Editing a nanobody against a gammaproteobacterial ABM domain protein

The target is an ABM domain-containing protein from Gammaproteobacteria: MELNTDSGHVTVIIDVSFTESPEVVTAFIRDEQTPFIVNQGGDQLERFEWYLDEDSQSGTLIEAFHSPAAWEILADKVLGSPVNIRFGELFTINNFTVLGALTPKLNEKLQAMNPQIKSYVGGAC

Our starting binder is a nanobody: QVQLQESGGGLVQAGGSLRLSCAASGGTISSFAMGWFRQAPGKEREFVAASLQGGGSTYYADSVRGRFTISRDNAKNTVYLEMNSLKPEDTAVYYCAANYYNFTDIDNEKRYQFWGQGTQVTVSS

A model of the two together, with the target as the first chain:
Amino acid sequence: MELNTDSGHVTVIIDVSFTESPEVVTAFIRDEQTPFIVNQGGDQLERFEWYLDEDSQSGTLIEAFHSPAAWEILADKVLGSPVNIRFGELFTINNFTVLGALTPKLNEKLQAMNPQIKSYVGGAC
Amino acid sequence: QVQLQESGGGLVQAGGSLRLSCAASGGTISSFAMGWFRQAPGKEREFVAASLQGGGSTYYADSVRGRFTISRDNAKNTVYLEMNSLKPEDTAVYYCAANYYNFTDIDNEKRYQFWGQGTQVTVSS
Repeated sequence: MELNTDSGHVTVIIDVSFTESPEVVTAFIRDEQTPFIVNQGGDQLERFEWYLDEDSQSGTLIEAFHSPAAWEILADKVLGSPVNIRFGELFTINNFTVLGALTPKLNEKLQAMNPQIKSYVGGAC
Repeated sequence: QVQLQESGGGLVQAGGSLRLSCAASGGTISSFAMGWFRQAPGKEREFVAASLQGGGSTYYADSVRGRFTISRDNAKNTVYLEMNSLKPEDTAVYYCAANYYNFTDIDNEKRYQFWGQGTQVTVSS
């Protein structure tokens, strides 16, 4: 394992809450959102994982991309899609974190998200 | 993308009522969290009301709770702000705003990506 001085990767962490039953939310994640995102993301999507706490009805979505440009490509396909609209109906976003850099276009598109952005400073991968 | 146009502003006496409309085009209001903000002369723009996506909850600033009601008419693709028991301090330009997602801090204007041009409400004593 080698020290990585410039990862280039982008990780997006989205913390949410929901009011529908865990069964409804899980069905959306497994049967609608994940297949759509995997199909649209192709080989540029490195990670797309959901974690739920059913007792508190909260969750975390982790997305990882090989580059900010890879994320921009997927974001262009997702924003306004039926899957994204359904996501908006089911979840309230409590926190939105970006680990890495943004393209200028993503920065413009994500203004309303007001993301917490943290720059890469080192590590190993 | 969605465009928002406010109407229904005007001059009204204190204690009176007024209903503002926000007509949307280029998108359907059911796909958005919708909000109303206002800006009085010489003051920062402030939150008034929000209607969450998903047939959901409404939120109000403390200063208007019990007097103002936000509602939607999906058939007309229009959001309303019904204002009752108006006070001179309600005098402001009122703005309609939209965003794709529900957020925990829906009263934060930075969450809203799409904005109307505003409509003037003047409440005389």

The site spans a helical stretch from N84 to E89, a strand from T92 to N94, a helical patch around A112 and M113, and nearby loops. The nanobody meets it mainly through CDR3, with help from CDR1 and CDR2. Numbering runs sequentially along each chain, with no antibody scheme. All structures and binding outcomes here are computed predictions, not measurements. Each variant is compared with the baseline, the best design so far.

We begin with S31N/Y101I/R111I/Y112F. In CDR1, S31 rests against target I85. In CDR3, Y101 hydrogen-bonds to target N84 and lies against F87, I93 and M113, R111 bonds to the target's M113 backbone, and Y112 has no steady contact. Predicted binding is far weaker, with no reliable pose. Losing the well-connected tyrosine is a plausible cause, though the edits cannot be separated.

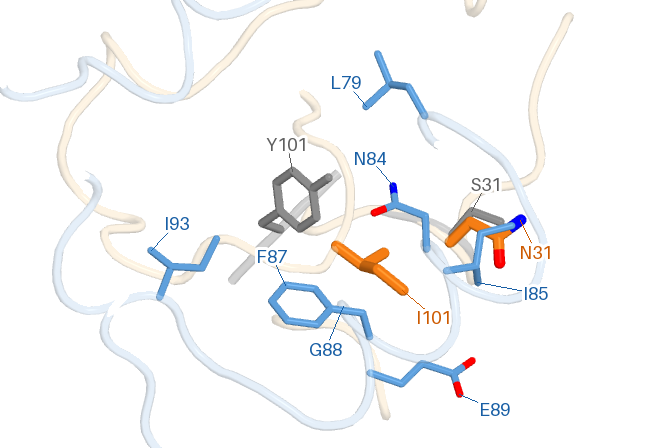
Y101I and S31N on the baseline pose near target N84, I85 and F87, with old side chains gray, new ones orange and target residues blue. Only one of the repeated predictions is pictured each time, with dashes for its possible hydrogen bonds; the description keeps to bonds found in a majority of the models.

In N102Y/F103V/T104I, the edits fall along the target's strand. N102 and T104 pair their backbones with target I93, N102 also touches T92, T104 bonds to N94, and F103 covers I93 and M113. The set is predicted to be severely damaging. No dependable pose emerges, perhaps because the shapes supporting the strand pairing all change at once.

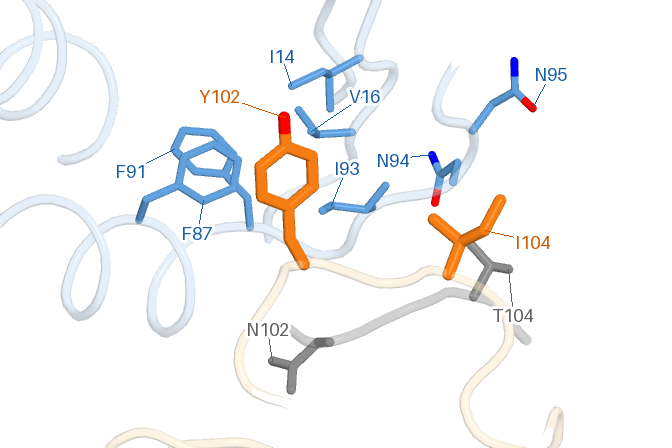
N102Y and T104I on the baseline pose, near target I93 and N94.

R111H changes only the arginine that bonds to the target's M113 backbone. Predicted binding is much stronger, and this becomes the baseline. The histidine bonds to the backbone of target A112 instead. A shorter, less flexible and largely neutral side chain may be easier to seat here.

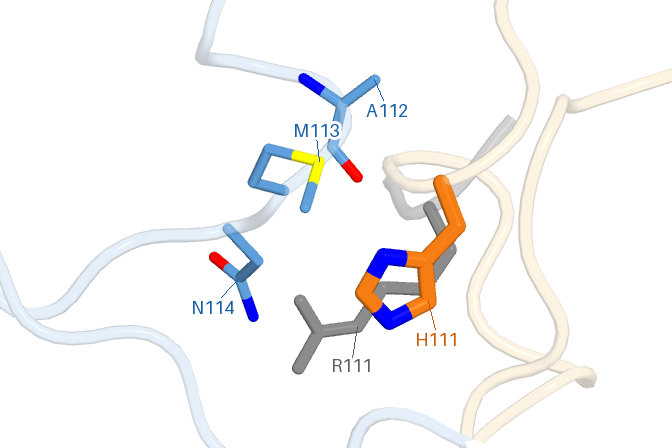
R111H beside target A112, M113 and N114.

Next is G54K/F103M/H111Y. G54 in CDR2 grazes target E89, F103 covers I93 and M113, and H111 holds its bond to A112. The variant is predicted to be very damaging, and its placement is uncertain. Methionine lacks phenylalanine's flat face and tyrosine outreaches histidine, so either could disturb the fit.

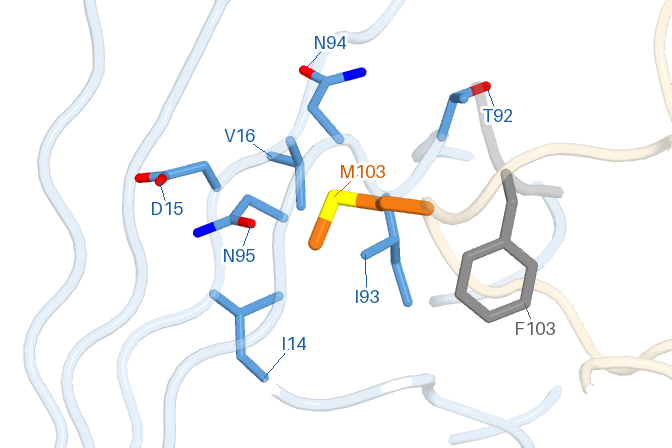
F103M on the baseline pose, near target T92, I93 and N94.

Q53R/N108D/H111R alters Q53 in CDR2, which lies against target G88 and E89, and N108, which brushes N114, while restoring arginine in place of the A112-bonding histidine. Predicted binding drops sharply, leaving no trustworthy pose. Undoing R111H probably contributes.

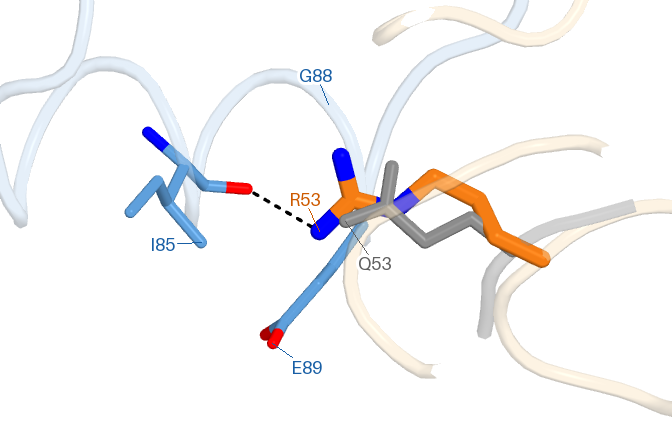
Q53R near target I85, G88 and E89.

With Q53S/T104P/Q113R, we change the glutamine over target G88 and E89, the threonine bonded to I93 and N94, and binder Q113, which leans on target A112. Modelled binding is far weaker, without a settled pose. Proline has no backbone NH to donate, which could spoil strand pairing.

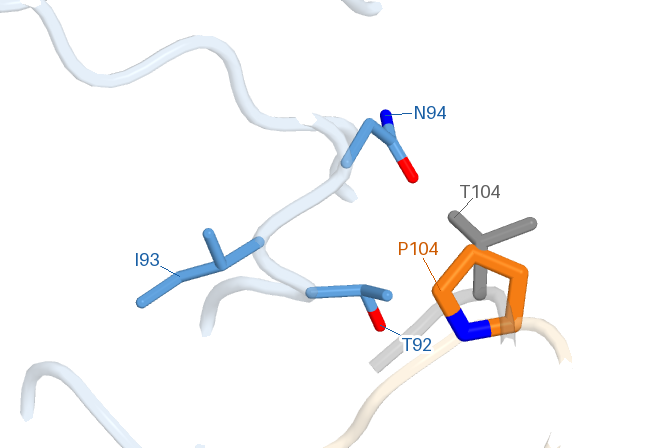
T104P beside target T92, I93 and N94.

S31W/N102L/F103V/H111I replaces the residues meeting target I85, the T92–I93 strand, M113 and A112. This is predicted to be highly damaging, and the binder finds no clear position. Among several possible costs, isoleucine cannot make histidine's side-chain hydrogen bond.

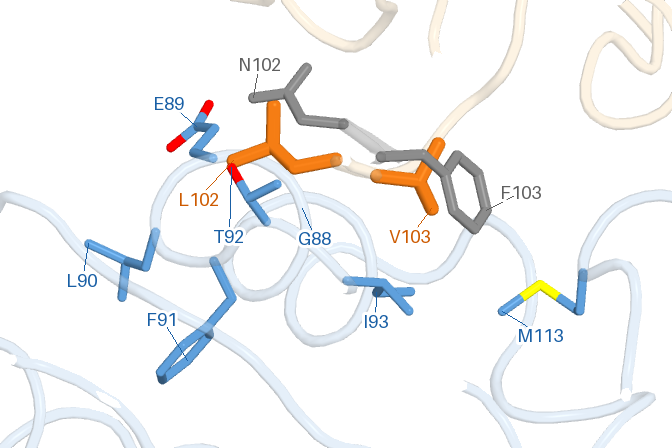
N102L and F103V on the baseline pose, near target T92, I93 and M113.

Now consider S31L/Y100R/T104S. S31 touches target I85, Y100 skims G80, and T104 bonds to I93 and N94. Predicted binding falls steeply. With no reliable pose, the contacts cannot tell us which edit is responsible.

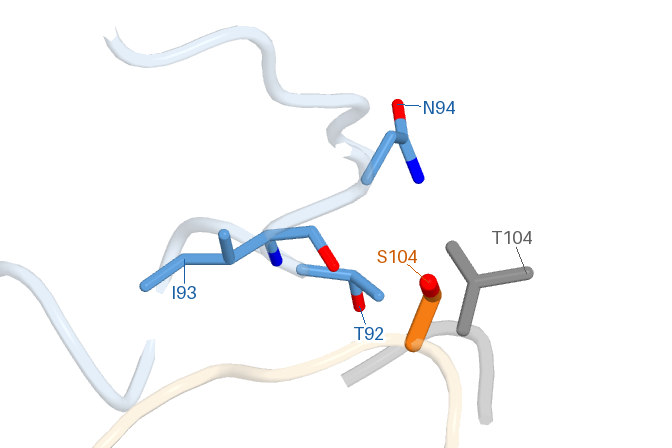
T104S on the baseline pose, beside target T92, I93 and N94.

T104S alone removes a methyl group from that threonine at target I93 and N94. It is predicted to be tolerated, with essentially no change, so the baseline stays. Serine keeps the backbone pairing and touches N94 without the hydrogen bond. That bond seems dispensable, and the previous loss more likely involves S31L or Y100R.

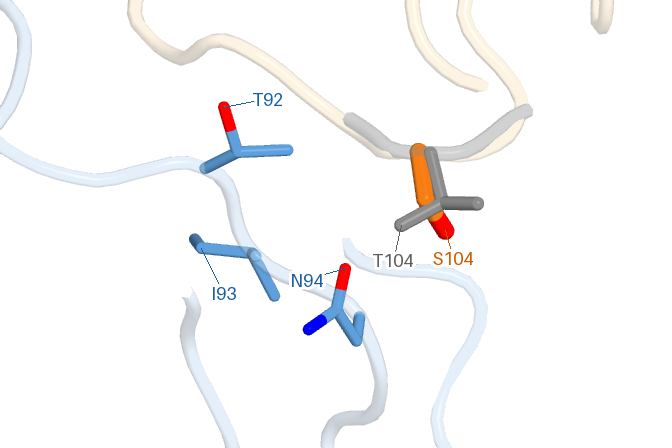
T104S next to target T92, I93 and N94.

Y101V/F103Y/H111Y edits the two aromatics over target I93 and M113, along with the histidine at A112. Predicted binding is much weaker, and no convincing pose remains. Valine may leave the hydrophobic patch underfilled, while a hydroxyl at 103 may lack a partner.

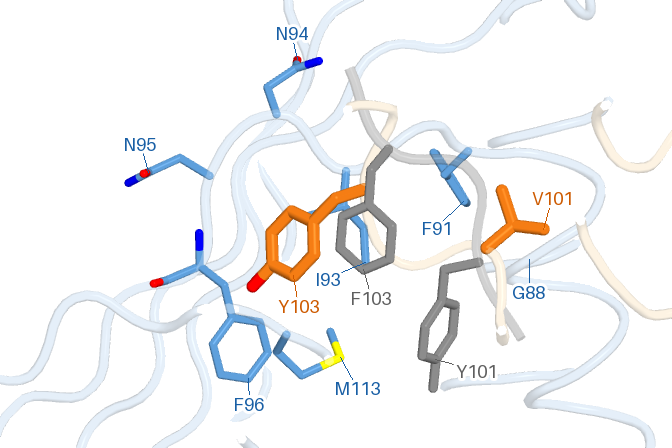
Y101V and F103Y on the baseline pose, near target I93 and M113.

In Y100R/Y101F/N102T/K110Y, the original residues respectively skim target G80, bond to N84, pair with I93, and brush Q111, A112 and N114. The combination is predicted to be strongly damaging, with the pose unresolved. Phenylalanine cannot bond to N84 as tyrosine does, which is one possible reason.

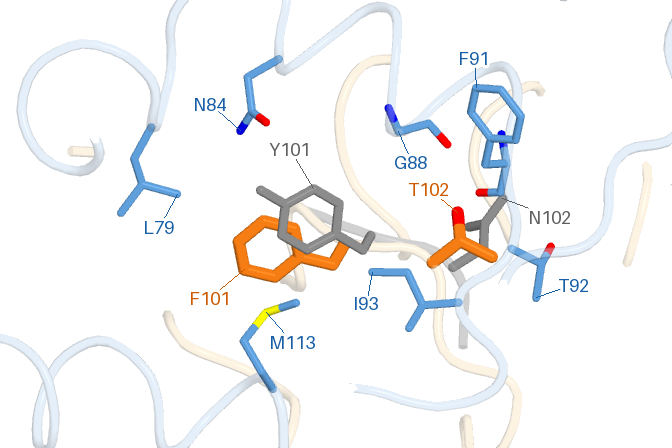
Y101F and N102T on the baseline pose, near target N84, T92 and I93.

Y101F/N102Y/F103Y puts a different aromatic at each of three positions facing target N84, T92, I93 and M113. Computed binding is far weaker, again without a dependable pose. Rings alone seem insufficient, so hydroxyl placement or the size of residue 102 may matter.

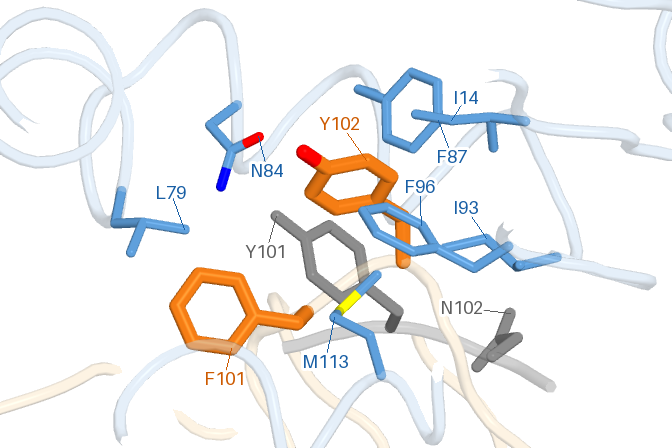
Y101F and N102Y on the baseline pose, near target N84, F87 and I93.

Then comes A33S/Q53I/T104S. A33 in CDR1 has no steady contact, Q53 lies over target G88 and E89, and T104 bonds to I93 and N94. The variant is predicted to be advantageous, and all three edits enter the baseline. I53 meets the same two residues, S104 keeps the pairing, and S33 stays clear of the target. Since T104S alone is neutral, the gain probably involves the other edits, perhaps through isoleucine fitting the flat helix surface at G88.

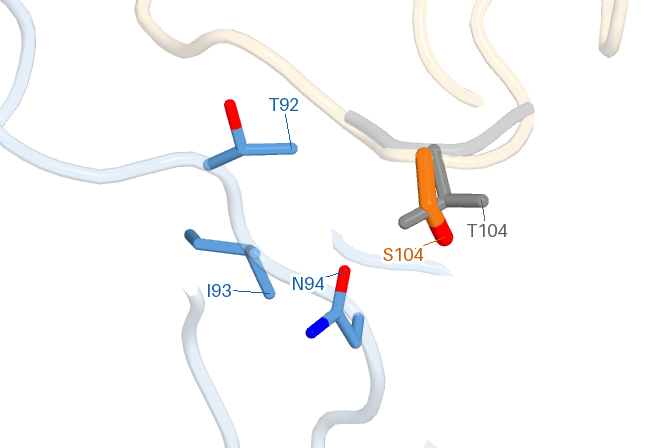
T104S alongside target T92, I93 and N94.

M34F/L52R/G55S/N99T ranges across all three CDRs, at positions with no steady target contact. Predicted binding is stronger, and we carry all four forward. Only R52 reaches the target, lightly, at T92. Elsewhere, binder Y100 settles against target G80 and N102 gains a hydrogen bond to T92. The edits may act by adjusting loop shape, though none can be credited individually.

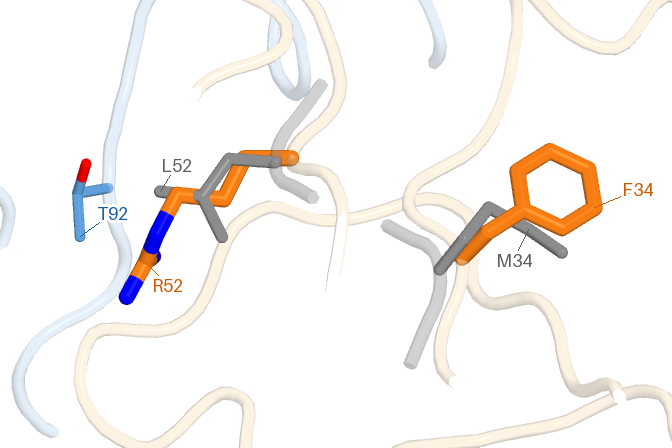
L52R and M34F, shown with target T92.

S104T/N108T/H111R/Q113L changes the serine paired with target I93, the asparagine grazing N114, and the two residues meeting A112. It is predicted to be heavily damaging. T104 bonds to N94 but loses the backbone pairing, T108 loses contact, and Y100 leaves G80. L113 still touches target A112, and R111 bonds to the backbones of both A112 and M113. Arginine's bonds may come at the price of a shifted loop, consistent with the earlier preference for histidine.

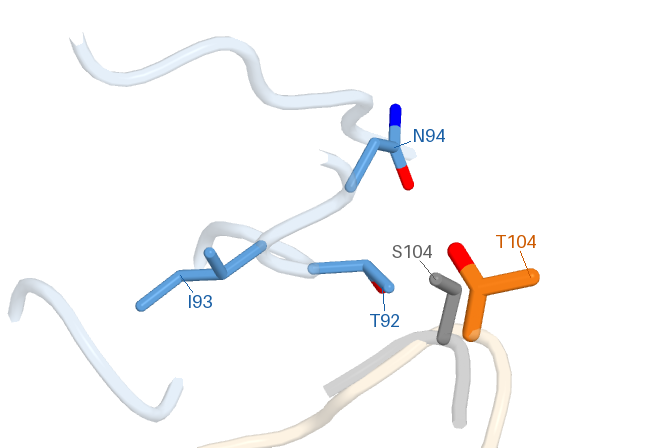
S104T beside target T92, I93 and N94.

Q113I changes just the binder glutamine that leans on target A112. It is predicted to be tolerated, with binding about level, and the baseline stands. Isoleucine keeps that contact while Y100 loses G80, suggesting that neither glutamine's amide nor the G80 contact is essential.

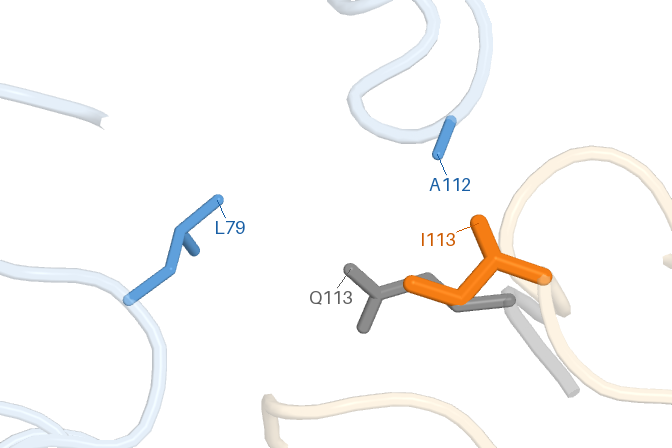
Q113I with target L79 and A112.

I53W enlarges the residue over target G88 and E89. Predicted binding is far weaker. Tryptophan keeps both contacts and reaches I85, but binder S31 loses I85 and Y100 loses L79. The large ring probably displaces neighbouring loops.

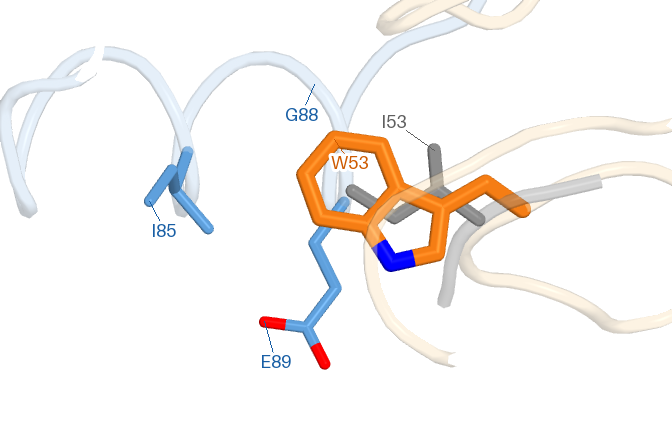
I53W near target I85, G88 and E89.

The best design overall carries A33S/M34F/L52R/Q53I/G55S/N99T/T104S/R111H. Its modelled interface is confident, and its predicted binding is far stronger than the start's. Its sequence is: QVQLQESGGGLVQAGGSLRLSCAASGGTISSFSFGWFRQAPGKEREFVAASRIGSGSTYYADSVRGRFTISRDNAKNTVYLEMNSLKPEDTAVYYCAATYYNFSDIDNEKHYQFWGQGTQVTVSS

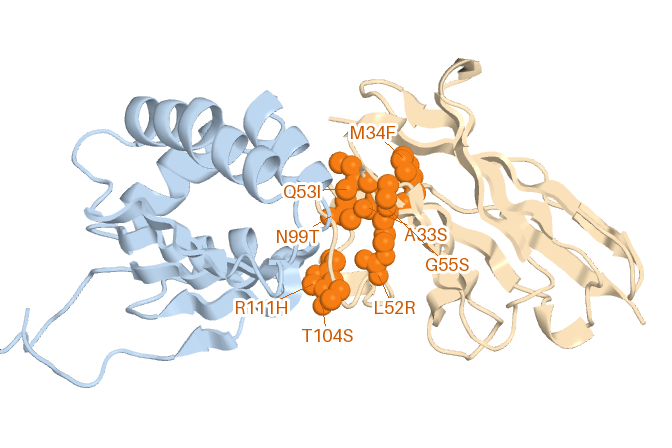
The final complex, with the target pale blue, the binder pale orange and side chains that differ from the start as orange spheres.

So what does this target want? The predictions favor a CDR3 that pairs its backbone with target I93 through positions 102 and 104, with asparagine at 102 and serine or threonine at 104. They favor keeping Y101, bonded to target N84, and F103, which together cover target I93 and M113. Every variant changing binder 101, 102 or 103 is predicted to be much weaker, although always with several edits at once.

Around that core, the predictions favor histidine over arginine at binder 111, facing the target's A112 backbone, and a medium-sized residue such as isoleucine at 53. S31 and Y100 are best retained beside target I85 and L79, while binder 113 accepts glutamine or isoleucine. Positions with no steady contact are also worth exploring. The predictions argue against tryptophan at 53 and, less directly, proline at 104, and against new contacts that cost the loops their existing fit.